The target is a DUF302 domain-containing protein from Azonexaceae.

Target sequence: MVEAGDFRSTHEALVEAVEAEGLIVGAVIPFGRMLDRTAGALEAEMNPLVEAEIVQFCSAGLAWQMVVEDPGQIAFCPLSVAIYVTAAEPGRVTMVYRSTGGATPARIKAEALLFRLVERAAELARLRW

Starting minibinder sequence: HKKKKKKKKDNKEEIILIEKQLEPLNEAKEFVKEFFREKLRFLYRIMDNGDLDDEEQEVVKKMKKNLLELMEKFKDIFQEGEEILKKELKELK

Here is the predicted structure of the unmutated complex.
Amino acid sequence: MVEAGDFRSTHEALVEAVEAEGLIVGAVIPFGRMLDRTAGALEAEMNPLVEAEIVQFCSAGLAWQMVVEDPGQIAFCPLSVAIYVTAAEPGRVTMVYRSTGGATPARIKAEALLFRLVERAAELARLRW
Amino acid sequence: HKKKKKKKKDNKEEIILIEKQLEPLNEAKEFVKEFFREKLRFLYRIMDNGDLDDEEQEVVKKMKKNLLELMEKFKDIFQEGEEILKKELKELK
Repeated sequence: MVEAGDFRSTHEALVEAVEAEGLIVGAVIPFGRMLDRTAGALEAEMNPLVEAEIVQFCSAGLAWQMVVEDPGQIAFCPLSVAIYVTAAEPGRVTMVYRSTGGATPARIKAEALLFRLVERAAELARLRW
Repeated sequence: HKKKKKKKKDNKEEIILIEKQLEPLNEAKEFVKEFFREKLRFLYRIMDNGDLDDEEQEVVKKMKKNLLELMEKFKDIFQEGEEILKKELKELK
């Protein structure tokens, strides 16, 4: 849970955290707008996500380790963090990621990286006053 | 207070003075924000690259916690100062 001022400040802080790890943001998926395109067909309620993006990034070292351990671990690549704001809590920006768990050394490293990125992004976002 | 009736015409000078105060306040705010960013990034580098034992790790984590707490206090100070000046501008306009 991030106490940052707004969605864009949190996005920028996350990108800063990713770059500080020596990684590059590979893609930003505009998930909120993608859901909006289907809202009429799914009926009724408004899209609960006022803003939503999925930020994807790669670590070549982790990707190699993942695949060498088990080719099926390609399913965890690329790593990503989602950022969203809900209509119910429009002043609250949330970051979330899919856990890679702890089943293998590479999954442990990826989990630690994801946690660290979110923690540091939240800290850096607190400077956007 | 007869002076308050002429307030709008004389307020140009007061508005200019207050707006001139907002500029250095904002500059100081940006300097302080960059100072904290720099110190956070330094602590991150120590945590990532240091050969820290468990005790040293805890010291650095505590330093980070204290830095973040101090940061929030400065945020409150700057926000309070900005609100005071903006309120005065609103009353003069």

All structures and outcomes described here are computational predictions, not laboratory measurements.

## Step 1: Positions 33, 37 and 44

Changing lysine 33 to arginine, arginine 37 to lysine and tyrosine 44 to asparagine in the binder's first helix makes the modelled interface deteriorate sharply. Originally, Lys33 hydrogen-bonds to the backbone of target Trp129, Arg37 pairs with target Glu16, and Tyr44 lies against target Arg120 and Leu124. The variant cannot be placed reliably, and no single edit can be blamed. The starting sequence remains the working design.

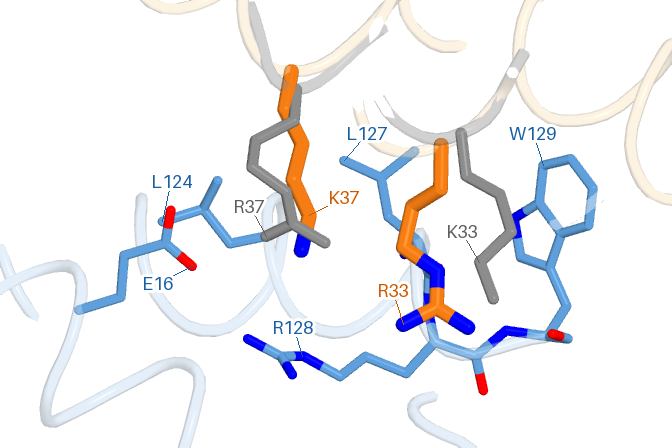
Arginine 37 to lysine and lysine 33 to arginine, overlaid on the earlier pose, with old side chains gray, new ones orange and target Glu16, Leu124, Leu127, Arg128 and Trp129 blue. Only one of the repeated predictions is pictured each time, with dashes for its possible hydrogen bonds; the description keeps to bonds found in a majority of the models.

## Step 2: Position 44

On its own, tyrosine 44 to methionine ranks far worse and is discarded. The variant has no dependable binding geometry. Methionine is hydrophobic, but lacks both the ring that covers target Arg120 and Leu124 and the hydroxyl that can hydrogen-bond to target Glu123, suggesting that one or both features anchor the binder.

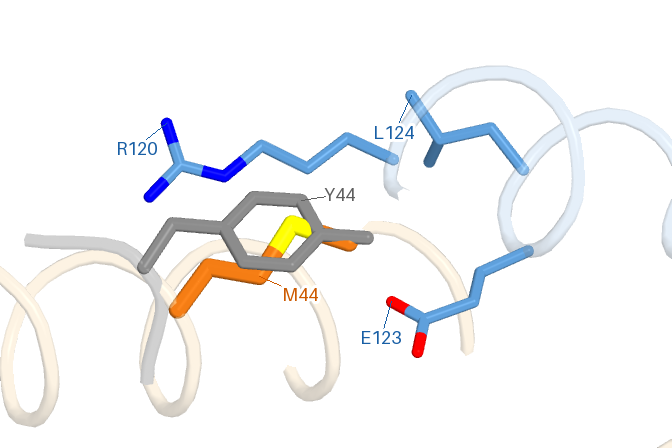
Tyrosine 44 to methionine, with target Arg120, Glu123 and Leu124.

## Step 3: Position 74

A large predicted loss follows the edit of phenylalanine 74 to proline in the second helix. Phe74 only grazes target Trp129, yet the binder's placement now becomes uncertain. Proline lacks the backbone hydrogen-bond donor that a helix needs, so a disturbed fold is a plausible cause. Phe74 stays.

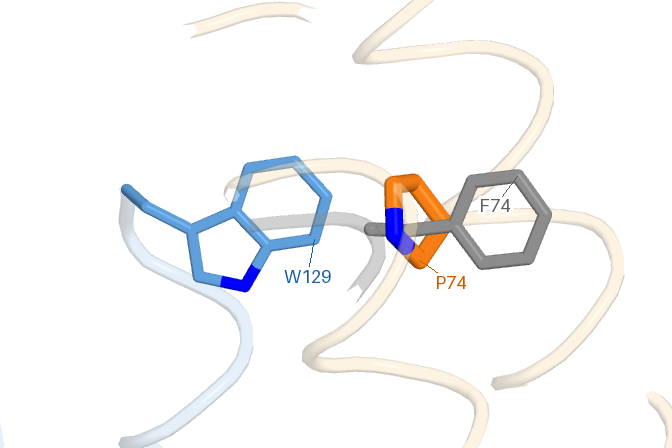
Phenylalanine 74 to proline, overlaid on the earlier pose near target Trp129.

## Step 4: Positions 37, 41 and 75

Together, arginine 37 to alanine, arginine 41 to isoleucine and lysine 75 to methionine are predicted to impair binding. Both arginines give up salt bridges to target Glu16, and binder Lys33 loses its bond to the target backbone. Ile41 meets target Ala20 and Met75 stays against target Trp129, but nonpolar contact apparently does not repay the polar losses. None is kept.

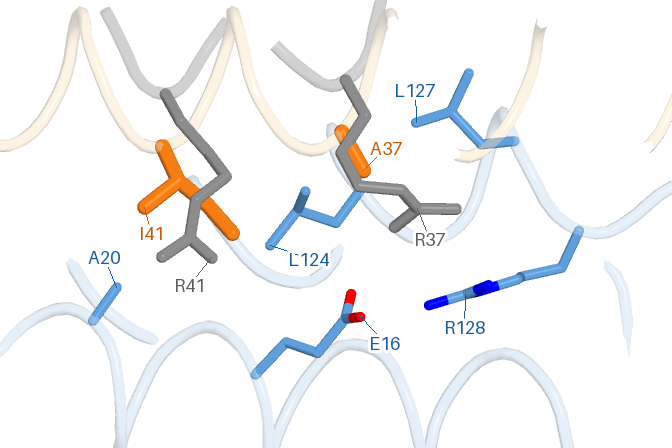
Arginine 37 to alanine and arginine 41 to isoleucine, with target Glu16, Ala20, Leu124 and Leu127.

## Step 5: Positions 47, 72 and 79

The ranking is essentially unchanged by methionine 47 to isoleucine, glutamate 72 to methionine and glutamine 79 to histidine. Binder positions 47 and 79 have only marginal contacts to begin with. Met72 forfeits the salt bridge to target Arg126, which suggests that this pairing is dispensable here. The working design stays as it is.

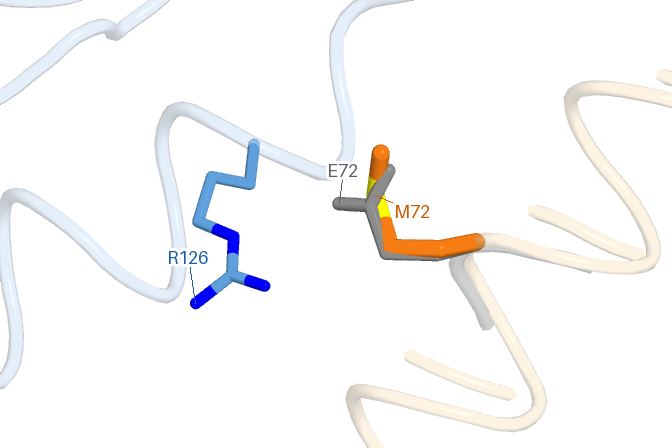
Glutamate 72 to methionine, with target Arg126.

## Step 6: Position 47

Changing methionine 47 to glutamate yields neither a predicted gain nor a loss, and is not adopted. Where methionine brushes target Arg120, glutamate forms a salt bridge. The benefit may be offset elsewhere, as binder Lys64 parts from target Glu119 and binder Phe36 from target Leu127.

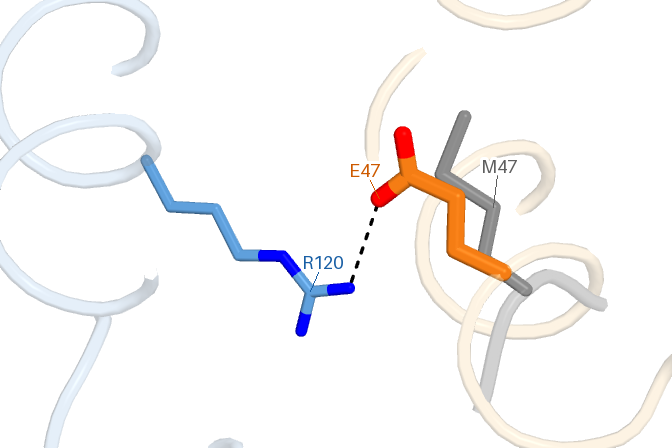
Methionine 47 to glutamate, with target Arg120.

## Step 7: Positions 36, 40 and 74

With phenylalanine 36 to isoleucine, leucine 40 to phenylalanine and phenylalanine 74 to leucine, the modelled interface deteriorates. Ile36 still touches target Leu127, and Phe40 now reaches it too. Along the binder's second helix, however, positions 64, 68, 71 and 74 all shed contacts. The bulkier Phe40 may shift that helix, although its effect is not isolated. The edits are dropped.

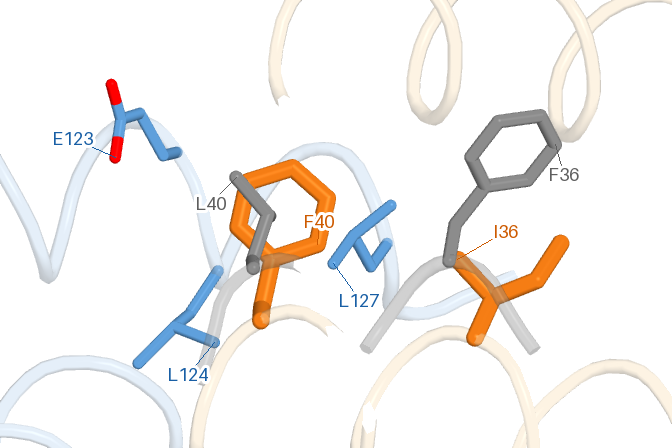
Leucine 40 to phenylalanine and phenylalanine 36 to isoleucine, with target Glu123, Leu124 and Leu127.

## Step 8: Positions 37, 72 and 83

Together, arginine 37 to histidine, glutamate 72 to aspartate and glutamate 83 to arginine are predicted to improve binding. His37 replaces the salt bridge to target Glu16 with a hydrogen bond and, being mostly neutral, probably eases repulsion from target Arg128. The shorter Asp72 still pairs with target Arg126, while binder position 83 has no lasting contact before or after. All three edits enter the working design.

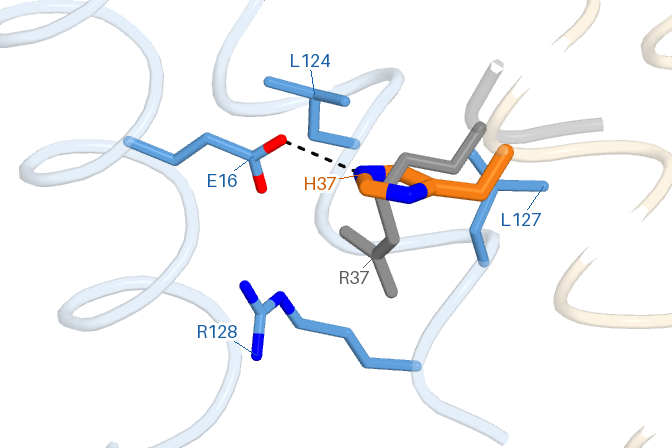
Arginine 37 to histidine, with target Glu16, Leu124, Leu127 and Arg128.

## Step 9: Positions 29, 33 and 71

The variant with lysine 29 to arginine, lysine 33 to arginine and methionine 71 to serine ranks better and becomes the working design. Arg29 stays against target Trp129. Arg33 keeps the bond to that residue's backbone and extends to target Leu127 and Arg128. Ser71 trades methionine's broad contact for a hydrogen bond to target Trp129. Its small size may let neighbours approach, since binder Phe36 and Leu68 now reach target Leu127, and binder Phe74 meets the tryptophan.

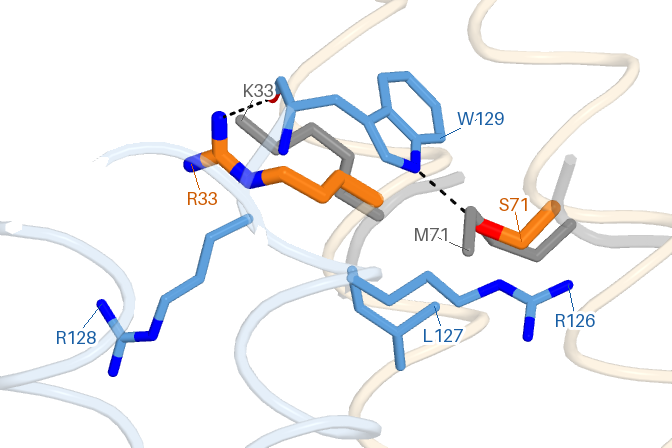
Lysine 33 to arginine and methionine 71 to serine, with target Arg126, Leu127, Arg128 and Trp129.

## Step 10: Position 41

A predicted gain follows the single edit of arginine 41 to tyrosine, which is carried forward. By now, Arg41 on the first helix only skims target Glu16. Tyrosine hydrogen-bonds to that glutamate and rests against both it and target Leu124. A rigid ring with a polar tip seems to suit this mixed surface, even though binder Tyr44 loses its own contact with Leu124.

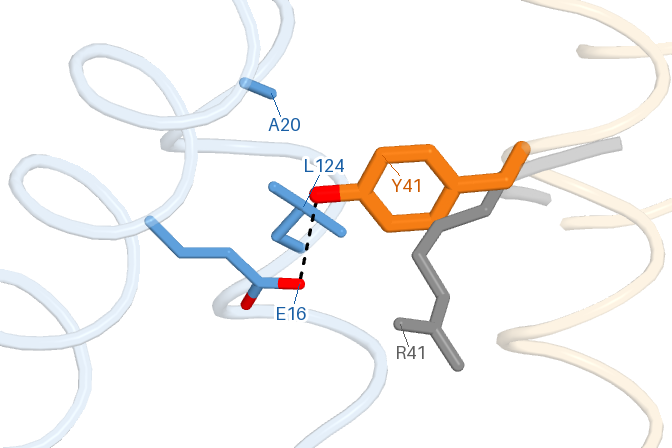
Arginine 41 to tyrosine, with target Glu16, Ala20 and Leu124.

## Step 11: Positions 29, 68 and 71

Changing arginine 29 to isoleucine, leucine 68 to tyrosine and serine 71 to valine is predicted to impair binding severely. Ile29 and Val71 still touch target Trp129 but no longer hydrogen-bond to it, and binder Val32 and Phe74 lose contact with it. Tyr68 adds a bond to the backbone of target Glu123, apparently too little to compensate. The set is rejected.

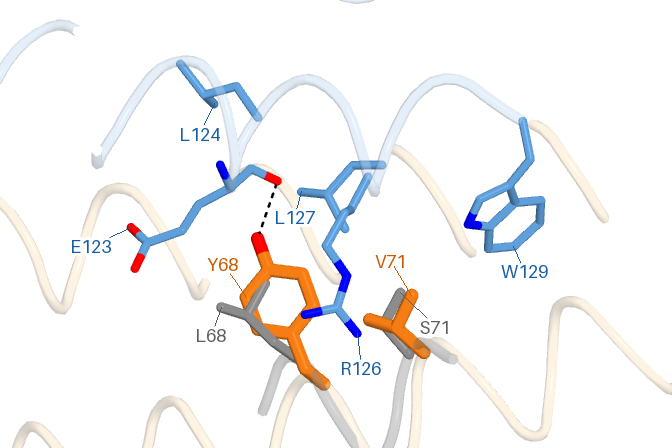
Leucine 68 to tyrosine and serine 71 to valine, with target Glu123, Arg126, Leu127 and Trp129.

## Step 12: Positions 37, 68 and 75

Combining histidine 37 to glutamate, leucine 68 to lysine and lysine 75 to glutamate ranks far worse, so the working design stands. No trustworthy arrangement emerges, leaving only the old contacts as a guide. Glu37 would face the like charge of target Glu16, Lys68 would bring a charge beside target Leu127, and Glu75 would shorten a side chain lying along target Trp129.

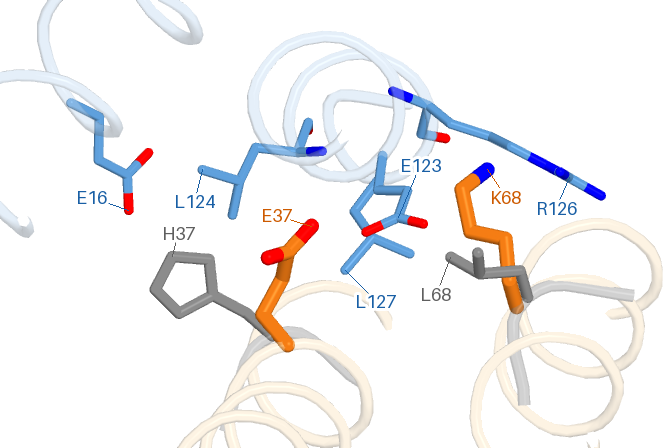
Leucine 68 to lysine and histidine 37 to glutamate, overlaid on the earlier pose near target Glu16, Glu123, Arg126 and Leu127.

## Step 13: Positions 33, 36 and 41

After arginine 33 to alanine, phenylalanine 36 to leucine and tyrosine 41 to phenylalanine, the modelled interface deteriorates. Ala33 neither reaches target Arg128 nor bonds to the backbone of target Trp129, and Leu36 only grazes target Leu127. Phe41 preserves the ring contacts but lacks the hydroxyl for target Glu16. Any of these losses could contribute, and no edit is retained.

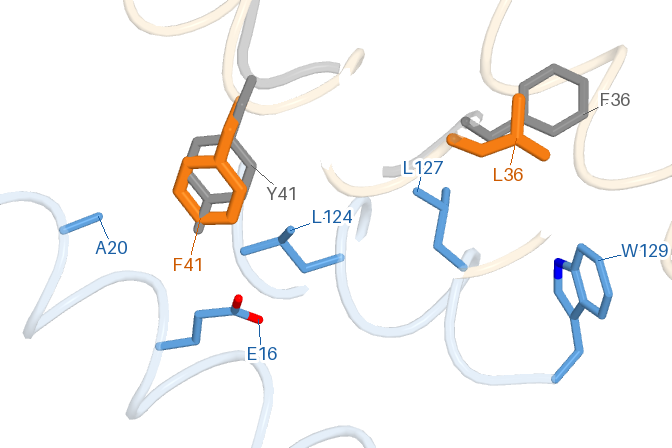
Tyrosine 41 to phenylalanine and phenylalanine 36 to leucine, with target Glu16, Ala20, Leu124, Leu127 and Trp129.

## Step 14: Position 20

Editing lysine 20 to glutamate leaves the ranking about level. Neither side chain at this first-helix position steadily engages the target, which probably explains why charge reversal is tolerated. Binder Arg29 loses its bond to the backbone of target Trp129 at no evident cost. Lys20 stays.

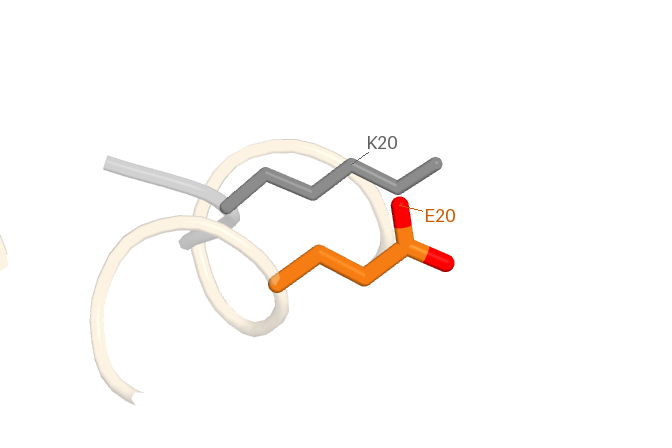
Lysine 20 to glutamate, with no target residue near enough to be drawn.

## Step 15: Positions 29, 32 and 75

Changing arginine 29 to isoleucine, valine 32 to methionine and lysine 75 to methionine produces a large predicted loss and is not adopted. Each new side chain still touches target Trp129, but the backbone bond from position 29 disappears and binder Arg33 leaves target Arg128. These changes hardly explain so large a drop. Removing positive charge near the end of the target chain may matter.

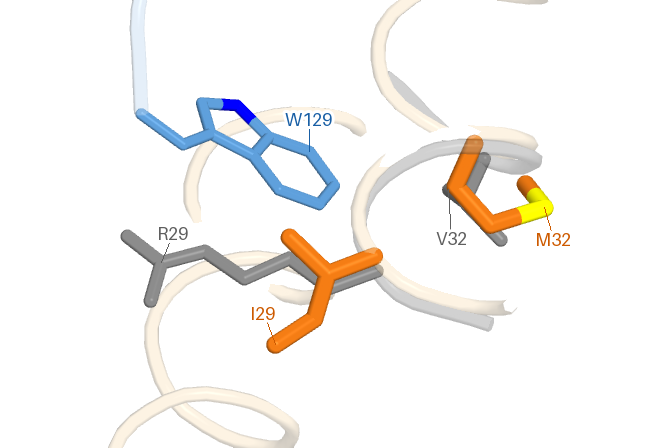
Arginine 29 to isoleucine and valine 32 to methionine, with target Trp129.

## Step 16: Position 71

Reverting serine 71 to methionine ranks worse, which isolates a benefit of the serine from step 9. Methionine spreads over target Arg126, Leu127 and Trp129 but gives up the hydrogen bond to the tryptophan. Binder Arg29, Arg33 and Phe36 also lose contacts, possibly through crowding. Ser71 is retained.

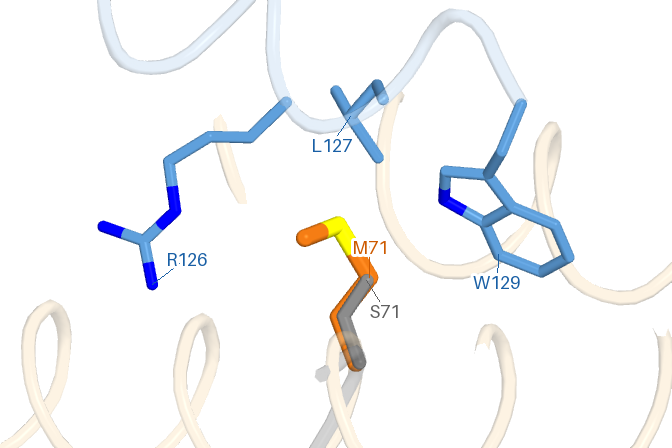
Serine 71 to methionine, with target Arg126, Leu127 and Trp129.

## Step 17: Position 74

With phenylalanine 74 to tyrosine, predicted binding holds steady. Either ring lies against target Trp129, and the added hydroxyl finds no target partner. As in step 14, binder Arg29 loses its bond to the target backbone without an apparent penalty. The working design keeps Phe74.

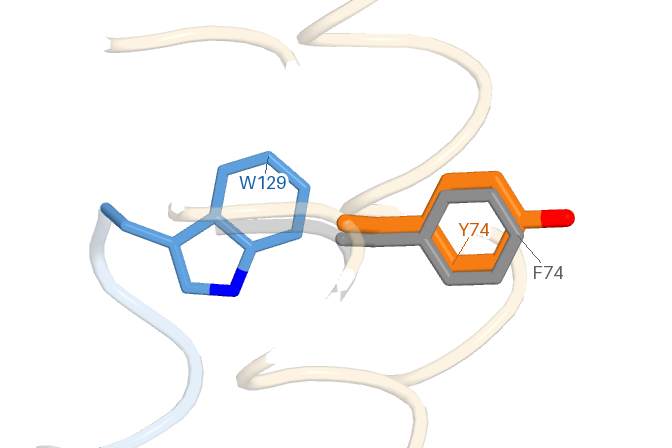
Phenylalanine 74 to tyrosine, with target Trp129.

## Step 18: Positions 29, 37 and 48

Jointly, arginine 29 to valine, histidine 37 to arginine and aspartate 48 to glutamate are predicted to impair binding. Arg37 regains its salt bridge to target Glu16, but Val29 makes no bond to target Trp129, and binder Arg33 slips off target Arg128. Glu48 still pairs with target Arg120 while approaching target Glu21, a possible source of repulsion. The edits are set aside.

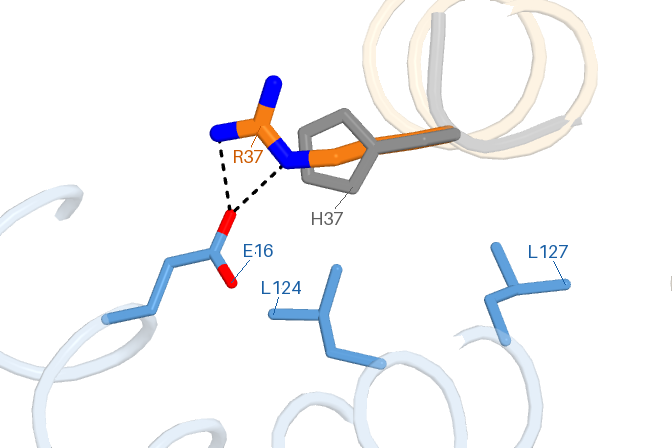
Histidine 37 to arginine, with target Glu16, Leu124 and Leu127.

## Final design

The best design is the one from step 10, which ranks far better than the start and has a confidently predicted interface. Its edited residues are Arg29, Arg33, His37, Tyr41, Ser71, Asp72 and Arg83.

Final sequence: HKKKKKKKKDNKEEIILIEKQLEPLNEAREFVREFFHEKLYFLYRIMDNGDLDDEEQEVVKKMKKNLLELSDKFKDIFQEGERILKKELKELK

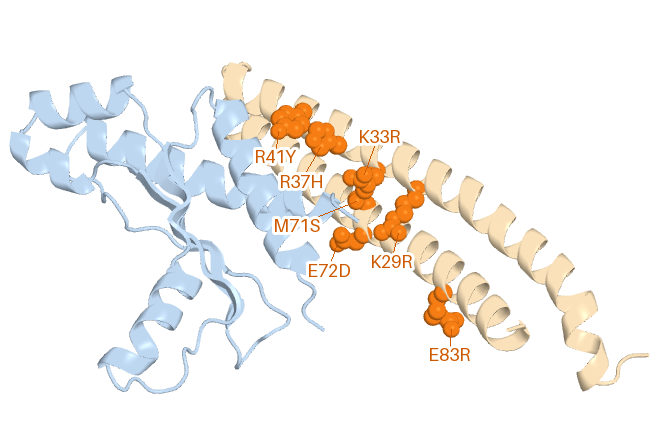
The final complex, with the target pale blue, the binder pale orange and side chains that differ from the start as orange spheres.

## What the target wants from a binder

The predictions favor surrounding the target's loop residue Trp129 with both nonpolar and polar partners. Binder Val32, Phe74 and Phe78 supply hydrophobic surface, and Arg29, Arg33 and Lys75 supply long, positively charged side chains. At position 71, the small, hydrogen-bonding serine outranks methionine.

Along the target's helices, the predictions favor tyrosines at binder positions 41 and 44, each supported by a single edit, which combine ring contact with hydrogen bonds to target Glu16 and Glu123. Binder His37 offers target Glu16 a largely neutral partner, while hydrophobic Phe36, Leu40 and Leu68 cover target Leu127. Binder Asp48, Lys64 and Asp72 pair with target Arg120, Glu123 and Arg126, respectively, although gaining or losing a salt bridge does not reliably move the ranking.

The predictions disfavor proline at helical position 74 and loss of the tyrosine at 44. On the less certain evidence of combined edits, they also disfavor aliphatic residues at 29, truncation at 33, and new charges facing like charges or hydrophobic patches.